# Reading a Minibinder Interface on an AbiEii/AbiGii Family Toxin

A tryptophan at the end of a helix marks this site, with hydrophobic residues beside it and charged ones around the rim. It belongs to our target, a nucleotidyl transferase of the AbiEii/AbiGii toxin family, which we approach with a 66-residue helical minibinder. Every structure and binding outcome here is computed, and none has been tested by experiment.

Target sequence: MKIESPEELLVNIAAVLEKLKIRYFVTGGFAVSVWGRPRATFDIDIVIQLIERQVNDLIKALRALSKASYIDEDMARQAIKSKREFNFIDASTGLKIDFIVGPDDEFTRLKFQRRKSKTISGQKVYFISPEDLILSKLLWYQESLSSRQLEDVESIIKISGENLDWHYLEQWARQLEVWGTLRGLREKM

Starting binder: MKYDFTPEEAKAVRLFAGRYPTPEEIREVADEVERQGADSDADGYYAKLLRKAADKMEEQERAARR

In silico complex, binder last:
């Protein structure tokens, strides 16, 4: 089967991860296109709960998605050990997945607990919650000062609206030291 | 046929309905998305985008047959 779009790649990777029983959630720009205003996104960002014994089956399944795929088994194993990233790239299309192993901290465990499922083109796909996406983008803004991150947060607040859990948001925004920024955005809206 | 979608409509169709959906398929997806929306205003927003896209497809198909 020929995967020609980021949306098709998303559906196929979700099917792979579910079949292999690997816990994950989609974050980044695709999650904004579920909780905020849809925008063009070519990279897929996935936070993944991957262990050593799952690596071989994952790599085999990913290589089966495209004959022109680049994925490095050793980088995946290193990402588990060092809690970093590894990538899948389809060279024929330029489509990319960033797999983020990330730290094993309380906020990360909570993001997994709070993940939301959506049906995307007939496939169940897990996404970061809208509140956790807001918090994650504010953390990235603190590091990068990228206006895109604040624009995404504003988009999520506008589109996800009344159903945001502001008690949870304030509690965790204070703990993550991003409450000032979040409150300032909300007041300007 | 290339439809006159806004970028938001095009993204919503590609994301939720997939490759080459019919207007009927898009409306079925919009109904499913709206059912999920008991938990989020965003699902209502996306169901509306999808229905607008389906409306545009039908209008352009009708115009093309004339």
């Amino acid at each position: 089967m020929k995967i020609e779009s980021p949306e098709e790649l998303l559906v196929n990777i979700a099917a792979v991860l579910e079949k292999l029983k690997i816990r994950y959630f989609v974050t980044g720009g695709f999650a904004v296109s579920v909780w905020g205003r849809p925008r063009a996104t070519f990279d897929i960002d996935i936070v993944i709960q991957l262990i050593e014994r799952q690596v071989n089956d994952l790599i085999k399944a990913l290589r089966a998605l495209s004959k022109a795929s680049y994925i490095d088994e050793d980088m995946a194993r290193q990402a588990i050990k060092s809690k970093r990233e590894f990538n899948f790239i389809d060279a024929s299309t330029g489509l990319k997945i960033d797999f983020i192993v990330g730290p094993d901290d309380e906020f990360t465990r909570l993001k997994f607990q709070r993940r939301k499922s959506k049906t995307i083109s007939g496939q169940k796909v897990y996404f970061i919650s809208p509140e956790d996406l807001i918090l994650s983008k504010l953390l990235w803004y603190q590091e990068s000062l990228s206006s895109r991150q604040l624009e995404d947060v504003e988009s999520i607040i506008k589109i996800s609206g009344e159903n945001l859990d502001w008690h949870y948001l304030e509690q965790w925004a204070r703990q993550l030291e991003v409450w000032g920024t979040l409150r300032g955005l909300r007041e300007k809206m | 046929m290339k439809y006159d979608f806004t970028p938001e409509e095009a993204k919503a169709v590609r994301l939720f309905a997939g490759r080459y959906p019919t207007p009927e398929e898009i409306r079925e997806v919009a109904d499913e998305v709206e059912r999920q929306g008991a938990d989020s205003d965003a699902d209502g927003y996306y169901a509306k985008l999808l229905r607008k896209a389906a409306d545009k497809m039908e209008e352009q198909e009708r115009a093309a047959r004339r």

The binder's first helix sets L15 against target F30, S33 and I120, while its third helix covers target W35, P38 and I159. Each design makes replacements in the parent sequence, meaning the best binder so far, and these carry forward only if the prediction improves.

## L15I + E32F + D43W

Does L15I + E32F + D43W leave predicted binding better or worse? Far worse, with no reliable placement on the target. Isoleucine reshapes the hydrophobic contact at binder L15, and tryptophan cannot keep binder D43's salt bridge to target K118. Either could matter more than binder E32, which has no steady contact.

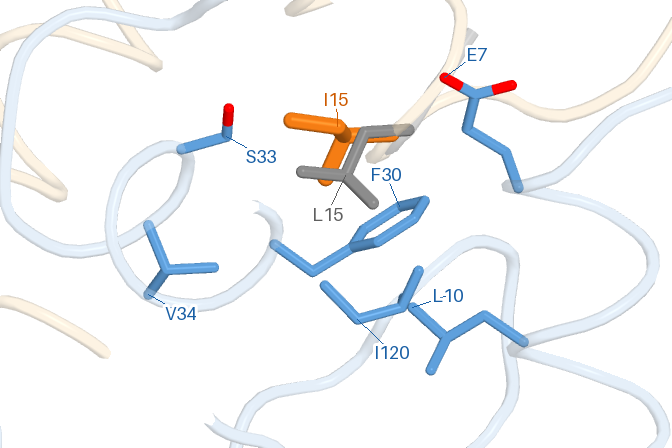
L15I overlaid on the parent pose, with the old side chain gray, the new one orange, and target residues including F30, S33 and I120 blue. Only one of the repeated predictions is pictured each time, with dashes for its possible hydrogen bonds; the description keeps to bonds found in a majority of the models.

## Q36D + A38L + D39Y

If we swap in Q36D + A38L + D39Y, does the predicted hold change? Yes, it weakens greatly, and the pose becomes uncertain. In the parent, binder Q36 only grazes target K118 and T119, and the two loop residues graze target N163. Such light contacts do not explain the loss.

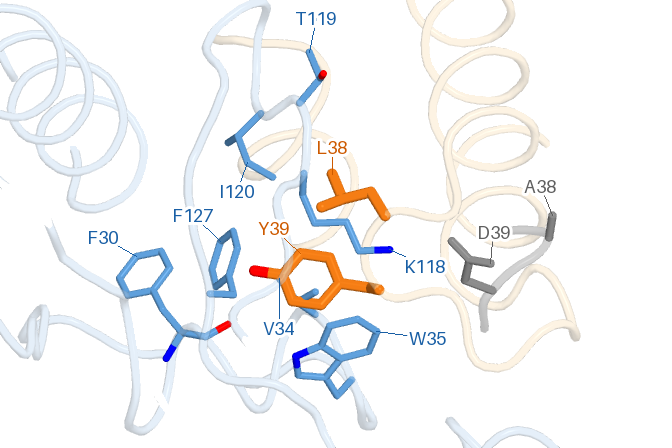
D39Y and A38L overlaid on the parent pose, with target W35, K118 and T119.

## K11R + F16D + S40A

How does K11R + F16D + S40A compare with the parent sequence in predicted affinity? It falls far short, without a dependable pose. Arginine keeps the charge that pairs binder K11 with target E7, and alanine trims a contact with target W35. Aspartate puts a charge beside hydrophobic target I120, a plausible but unisolated cost.

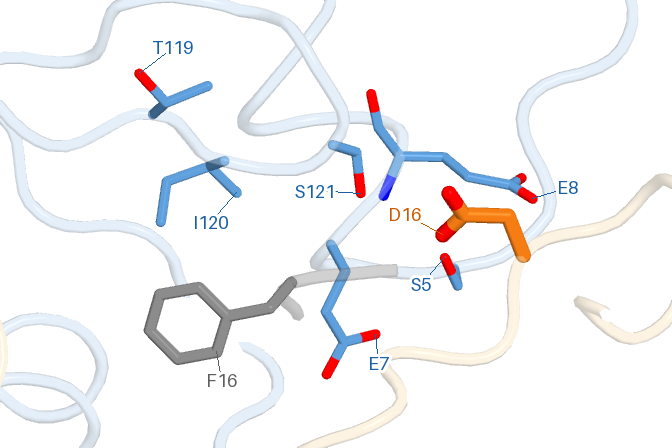
F16D overlaid on the parent pose, near target I120 and S121.

## E8A + R14H

Is E8A + R14H modelled as a stronger binder or a weaker one? A weaker one. In the first helix, binder A8 still touches target P38 but loses target R37, and binder H14 touches target E7 without the old salt bridge. Poorer charge complementarity may be responsible, at either position.

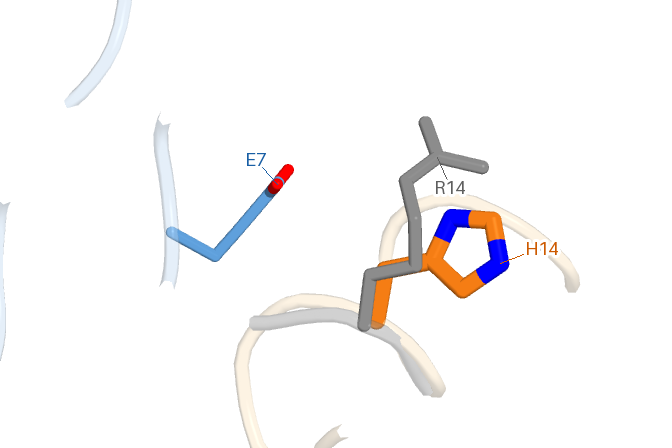
R14H beside target E7.

## R19H + Y45H

What does R19H + Y45H do to predicted affinity? It reduces it sharply, and no clear pose emerges. Binder R19 reaches from a loop to pair with target E4 and E8, which a shorter, mostly neutral histidine probably cannot manage. The other replacement offers target I159 less hydrophobic surface.

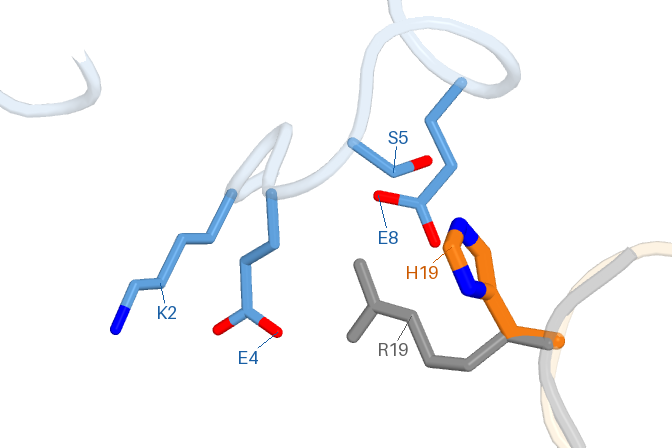
R19H overlaid on the parent pose, near target K2, E4 and E8.

## F16V + Y46F

Should we expect better or worse binding from F16V + Y46F? Much worse, with the placement unresolved. Binder Y46 hydrogen-bonds to the backbone of target S33 and G36, and phenylalanine lacks its hydroxyl. That may be the cost, although valine also changes the side chain against target I120.

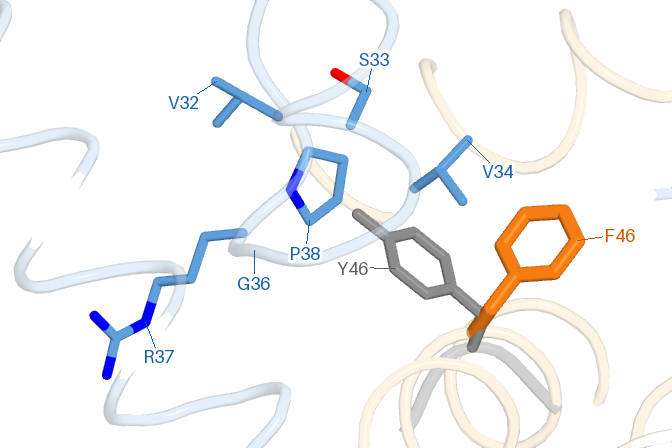
Y46F overlaid on the parent pose, near target S33, G36 and P38.

## E32I + A38F + D39E

With E32I + A38F + D39E, does the modelled binder hold on any differently? Yes, far more poorly, finding no convincing pose. Binder E32 has no steady partner, and binder A38 and D39 merely brush target N163, so the contacts leave this result unexplained.

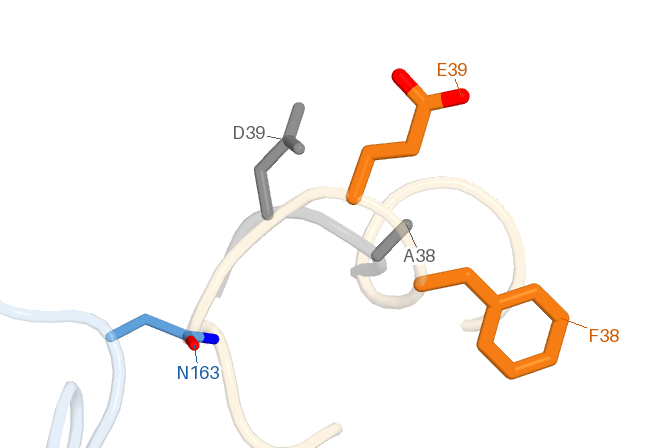
A38F and D39E overlaid on the parent pose, near target N163.

## E8Y + A38D + D41M

Where does E8Y + A38D + D41M stand against the parent in computed affinity? Far below it, and its pose is doubtful. Methionine removes a like-charge pairing with target E162, but binder D41 also hydrogen-bonds to that residue's backbone. Tyrosine meanwhile removes an acid beside target R37, and the binder's loop gains one. We cannot separate these effects.

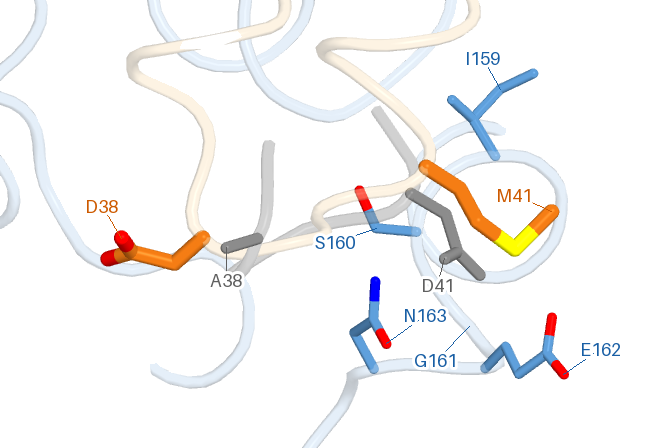
D41M and A38D with target S160, E162 and N163.

## G18Q + Q36S + S40I

Which describes G18Q + Q36S + S40I, stronger or weaker? Much weaker in the prediction, with no settled pose. Binder G18 hydrogen-bonds through its backbone to target S121, and binder S40 rests on target W35. Both are small loop residues, so larger ones may strain the turns or crowd the target.

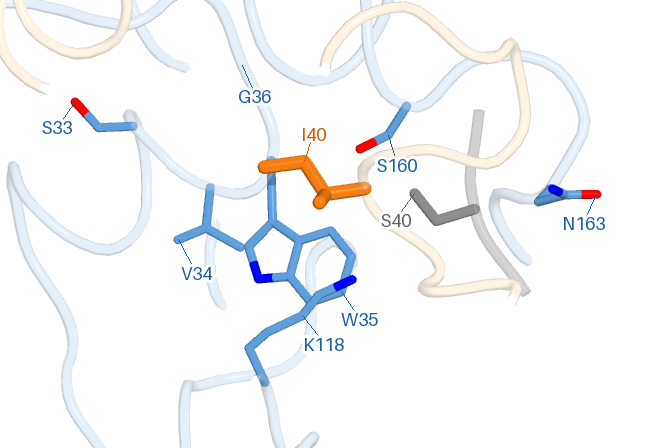
S40I overlaid on the parent pose, near target V34, W35 and K118.

## L15V + Q36D

What happens to expected affinity with L15V + Q36D? It drops steeply, and the placement is unreliable. Valine is shorter than leucine and less suited to a helix, so it may fit poorly against target F30 and I120. However, Q36D has now appeared in two large losses and could contribute.

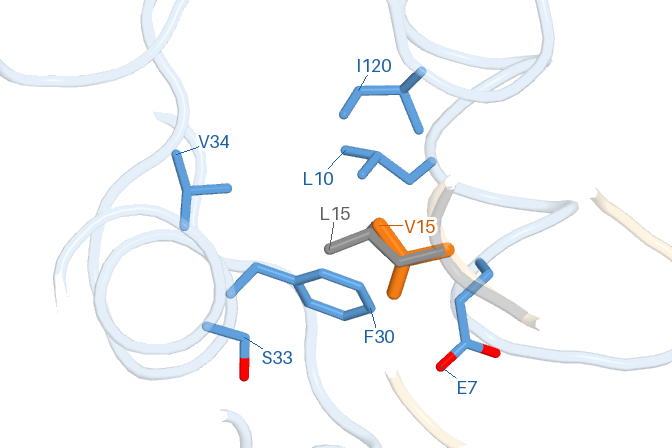
L15V overlaid on the parent pose, near target F30, S33 and I120.

## A17M + A38I + Y45M

Does A17M + A38I + Y45M help or hurt predicted binding? It hurts badly, leaving no trustworthy pose. Both binder alanines only skim the target, whereas binder Y45 lies against target I159. Losing that ring may matter, as may the added bulk elsewhere.

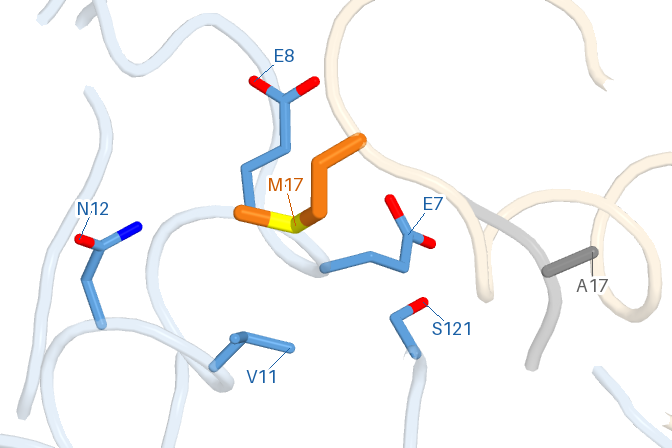
A17M overlaid on the parent pose, near target E7, V11 and S121.

## F16L + Q36M

If we introduce F16L + Q36M, does the computed grip change? Yes, it loosens greatly, and no firm pose remains. Binder F16 touches target I120 and shares a backbone hydrogen bond with target S121, while binder Q36 makes little contact. Leucine could in principle keep both interactions, so the cause is unclear.

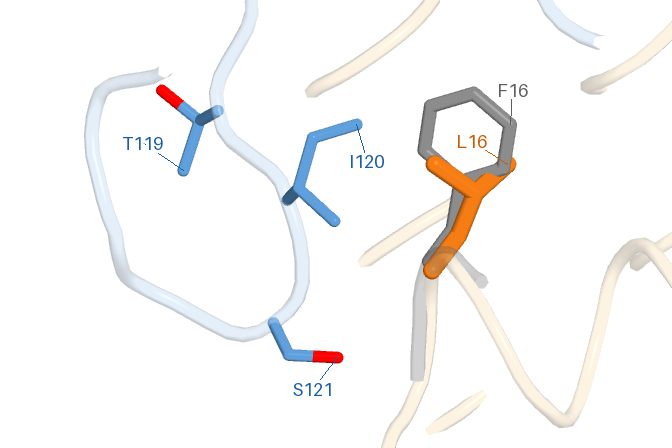
F16L overlaid on the parent pose, near target T119, I120 and S121.

## E8D + L15F

How does E8D + L15F measure up in predicted affinity? It falls short of the parent. Binder D8 gains a salt bridge to target R37, and binder F15 adds contacts with target L10, V34 and F127. Yet binder K11 loses its salt bridge to target E7, and binder R19 its hydrogen bond to target K2. Perhaps the larger ring shifts the helix, trading some contacts for others.

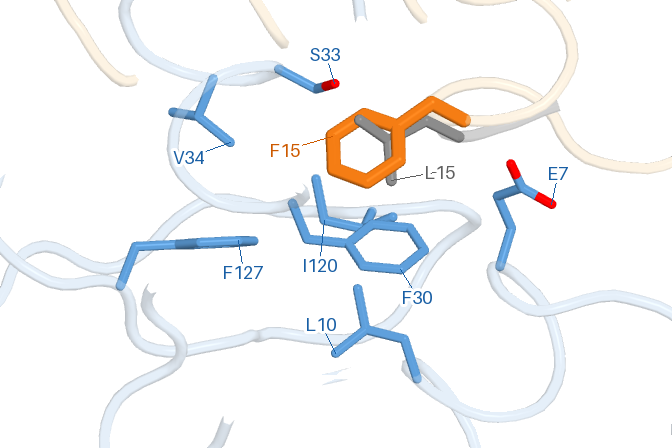
L15F among target L10, F30, V34, I120 and F127.

## D43A + L49P

Is D43A + L49P expected to bind more strongly or more weakly? Far more weakly, without a credible pose. Alanine removes the salt bridge to target K118. Proline replaces a leucine lying on target P38 and, lacking a backbone NH, may also distort the binder's third helix.

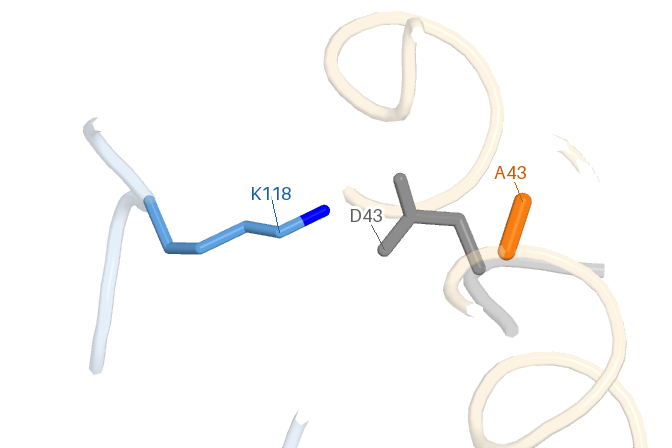
D43A overlaid on the parent pose, beside target K118.

## S40P + Y45F + L49K

What does S40P + Y45F + L49K do to modelled affinity? It lowers it greatly, and the pose is left in doubt. These positions meet target W35, I159 and P38, respectively. Proline constrains the binder's loop, phenylalanine drops a hydroxyl, and lysine brings charge to a nonpolar contact. Any of them could contribute.

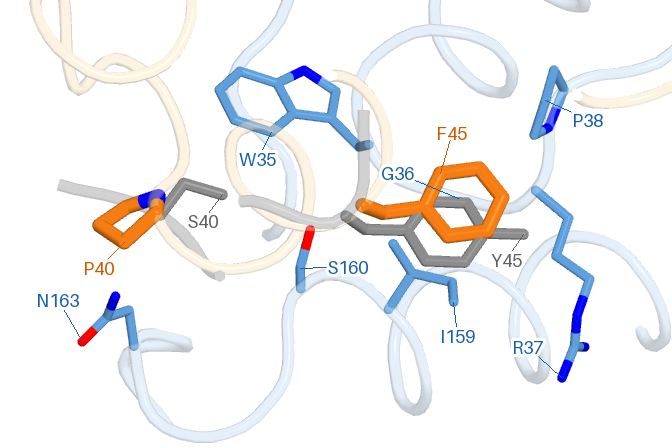
Y45F and S40P overlaid on the parent pose, near target W35, P38 and I159.

## K11G + Y46H

Does K11G + Y46H leave predicted binding better or worse? Far better, and this design becomes the parent sequence. Binder H46 keeps the hydrogen bonds to the backbone of target S33 and G36 and still rests against target V34 and P38. Histidine, like tyrosine, combines a ring with a hydrogen-bond donor.

Binder G11 gives up the salt bridge to target E7 and only grazes target P38, which binder A12 now contacts. Binder L15 and F16 also lose their backbone hydrogen bonds to target S121. The smaller side chains may let the helices settle differently, but neither replacement can take the credit alone.

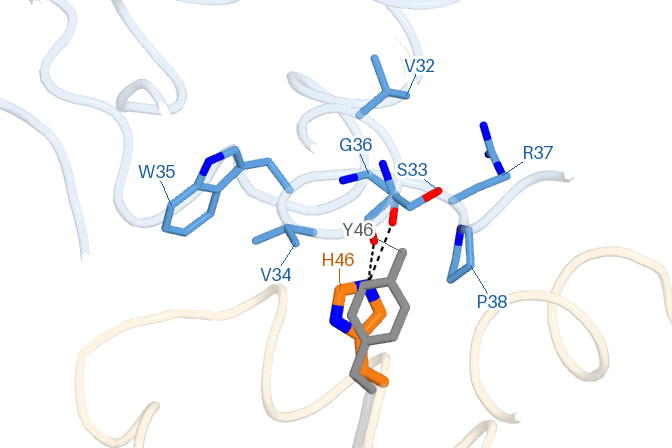
Y46H beside target S33, V34, G36 and P38.

## L15K + Q36N + A42M

If we put L15K + Q36N + A42M into this new parent, does the predicted hold change? Yes, it weakens severely, with no secure placement. Lysine brings charge toward target F30 and I120, and methionine may crowd target W35. Binder Q36 now hydrogen-bonds to the backbone of target T119, which the shorter asparagine might not reach.

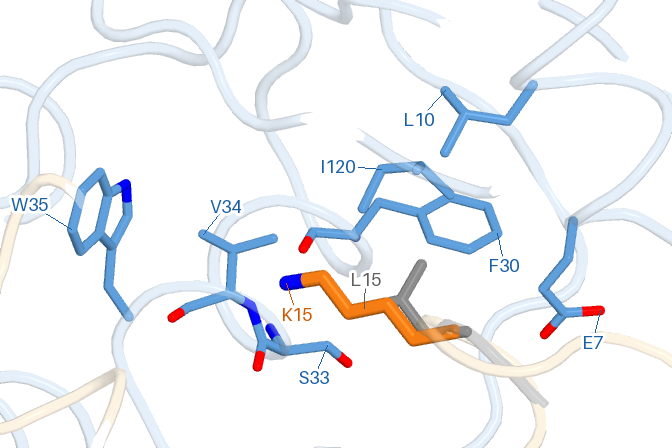
L15K overlaid on the parent pose, near target F30, S33 and I120.

## E8D + F16Y + A42V

How does E8D + F16Y + A42V compare with the parent in predicted affinity? It outperforms it, and all three replacements are kept. Binder D8 gains a salt bridge to target R37, and binder V42 touches target I159 as well as W35. Binder Y16 leaves target I120 and only brushes target S121. Binder R14 loses its salt bridge to target E7, and binder D41 its hydrogen bond to target E162.

The new salt bridge and packing plausibly outweigh these losses. Still, E8D also appears in a design predicted to be weaker, so that bridge alone guarantees nothing.

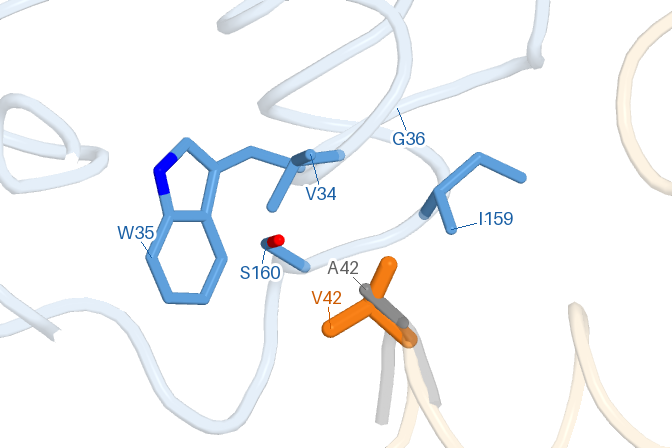
A42V beside target W35 and I159.

## The resulting binder

The best design overall carries E8D + K11G + F16Y + A42V + Y46H. Its interface is confidently modelled, and it is predicted to bind far better than the start.

Final binder: MKYDFTPDEAGAVRLYAGRYPTPEEIREVADEVERQGADSDVDGYHAKLLRKAADKMEEQERAARR

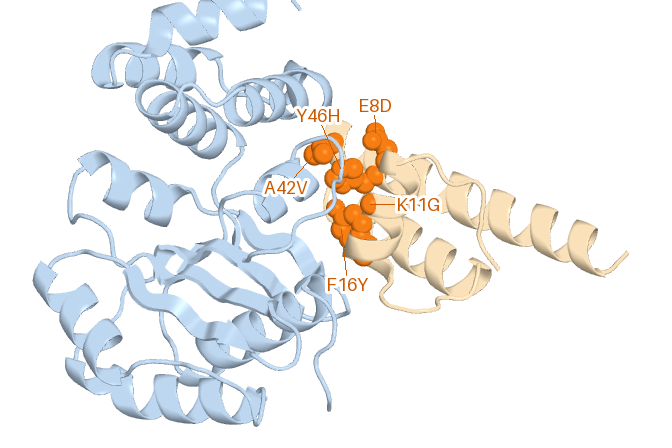
The final complex, with the target pale blue, the binder pale orange, and side chains that differ from the start as orange spheres.

## What does this target want from a binder?

The predictions favor a closely fitted hydrophobic center. On the binder, that means leucine at 15 against target F30 and I120, a compact valine at 42 against target W35 and I159, tyrosine at 45 on target I159, and leucine at 49 on target P38. At binder position 46, they favor a ring that can hydrogen-bond to the backbone of target S33 and G36, with histidine doing best in the company of glycine at 11.

Around the rim, they favor complementary polar groups: binder D8 with target R37, binder R19 with target E4 and E8, binder D43 with target K118, and binder Q36 with the backbone of target T119.

They disfavor designs that charge or reshape binder position 15, add bulk to the binder's loop at 38 to 40, or put proline in its third helix. Because every design changes several residues at once, these preferences for individual positions remain inferences.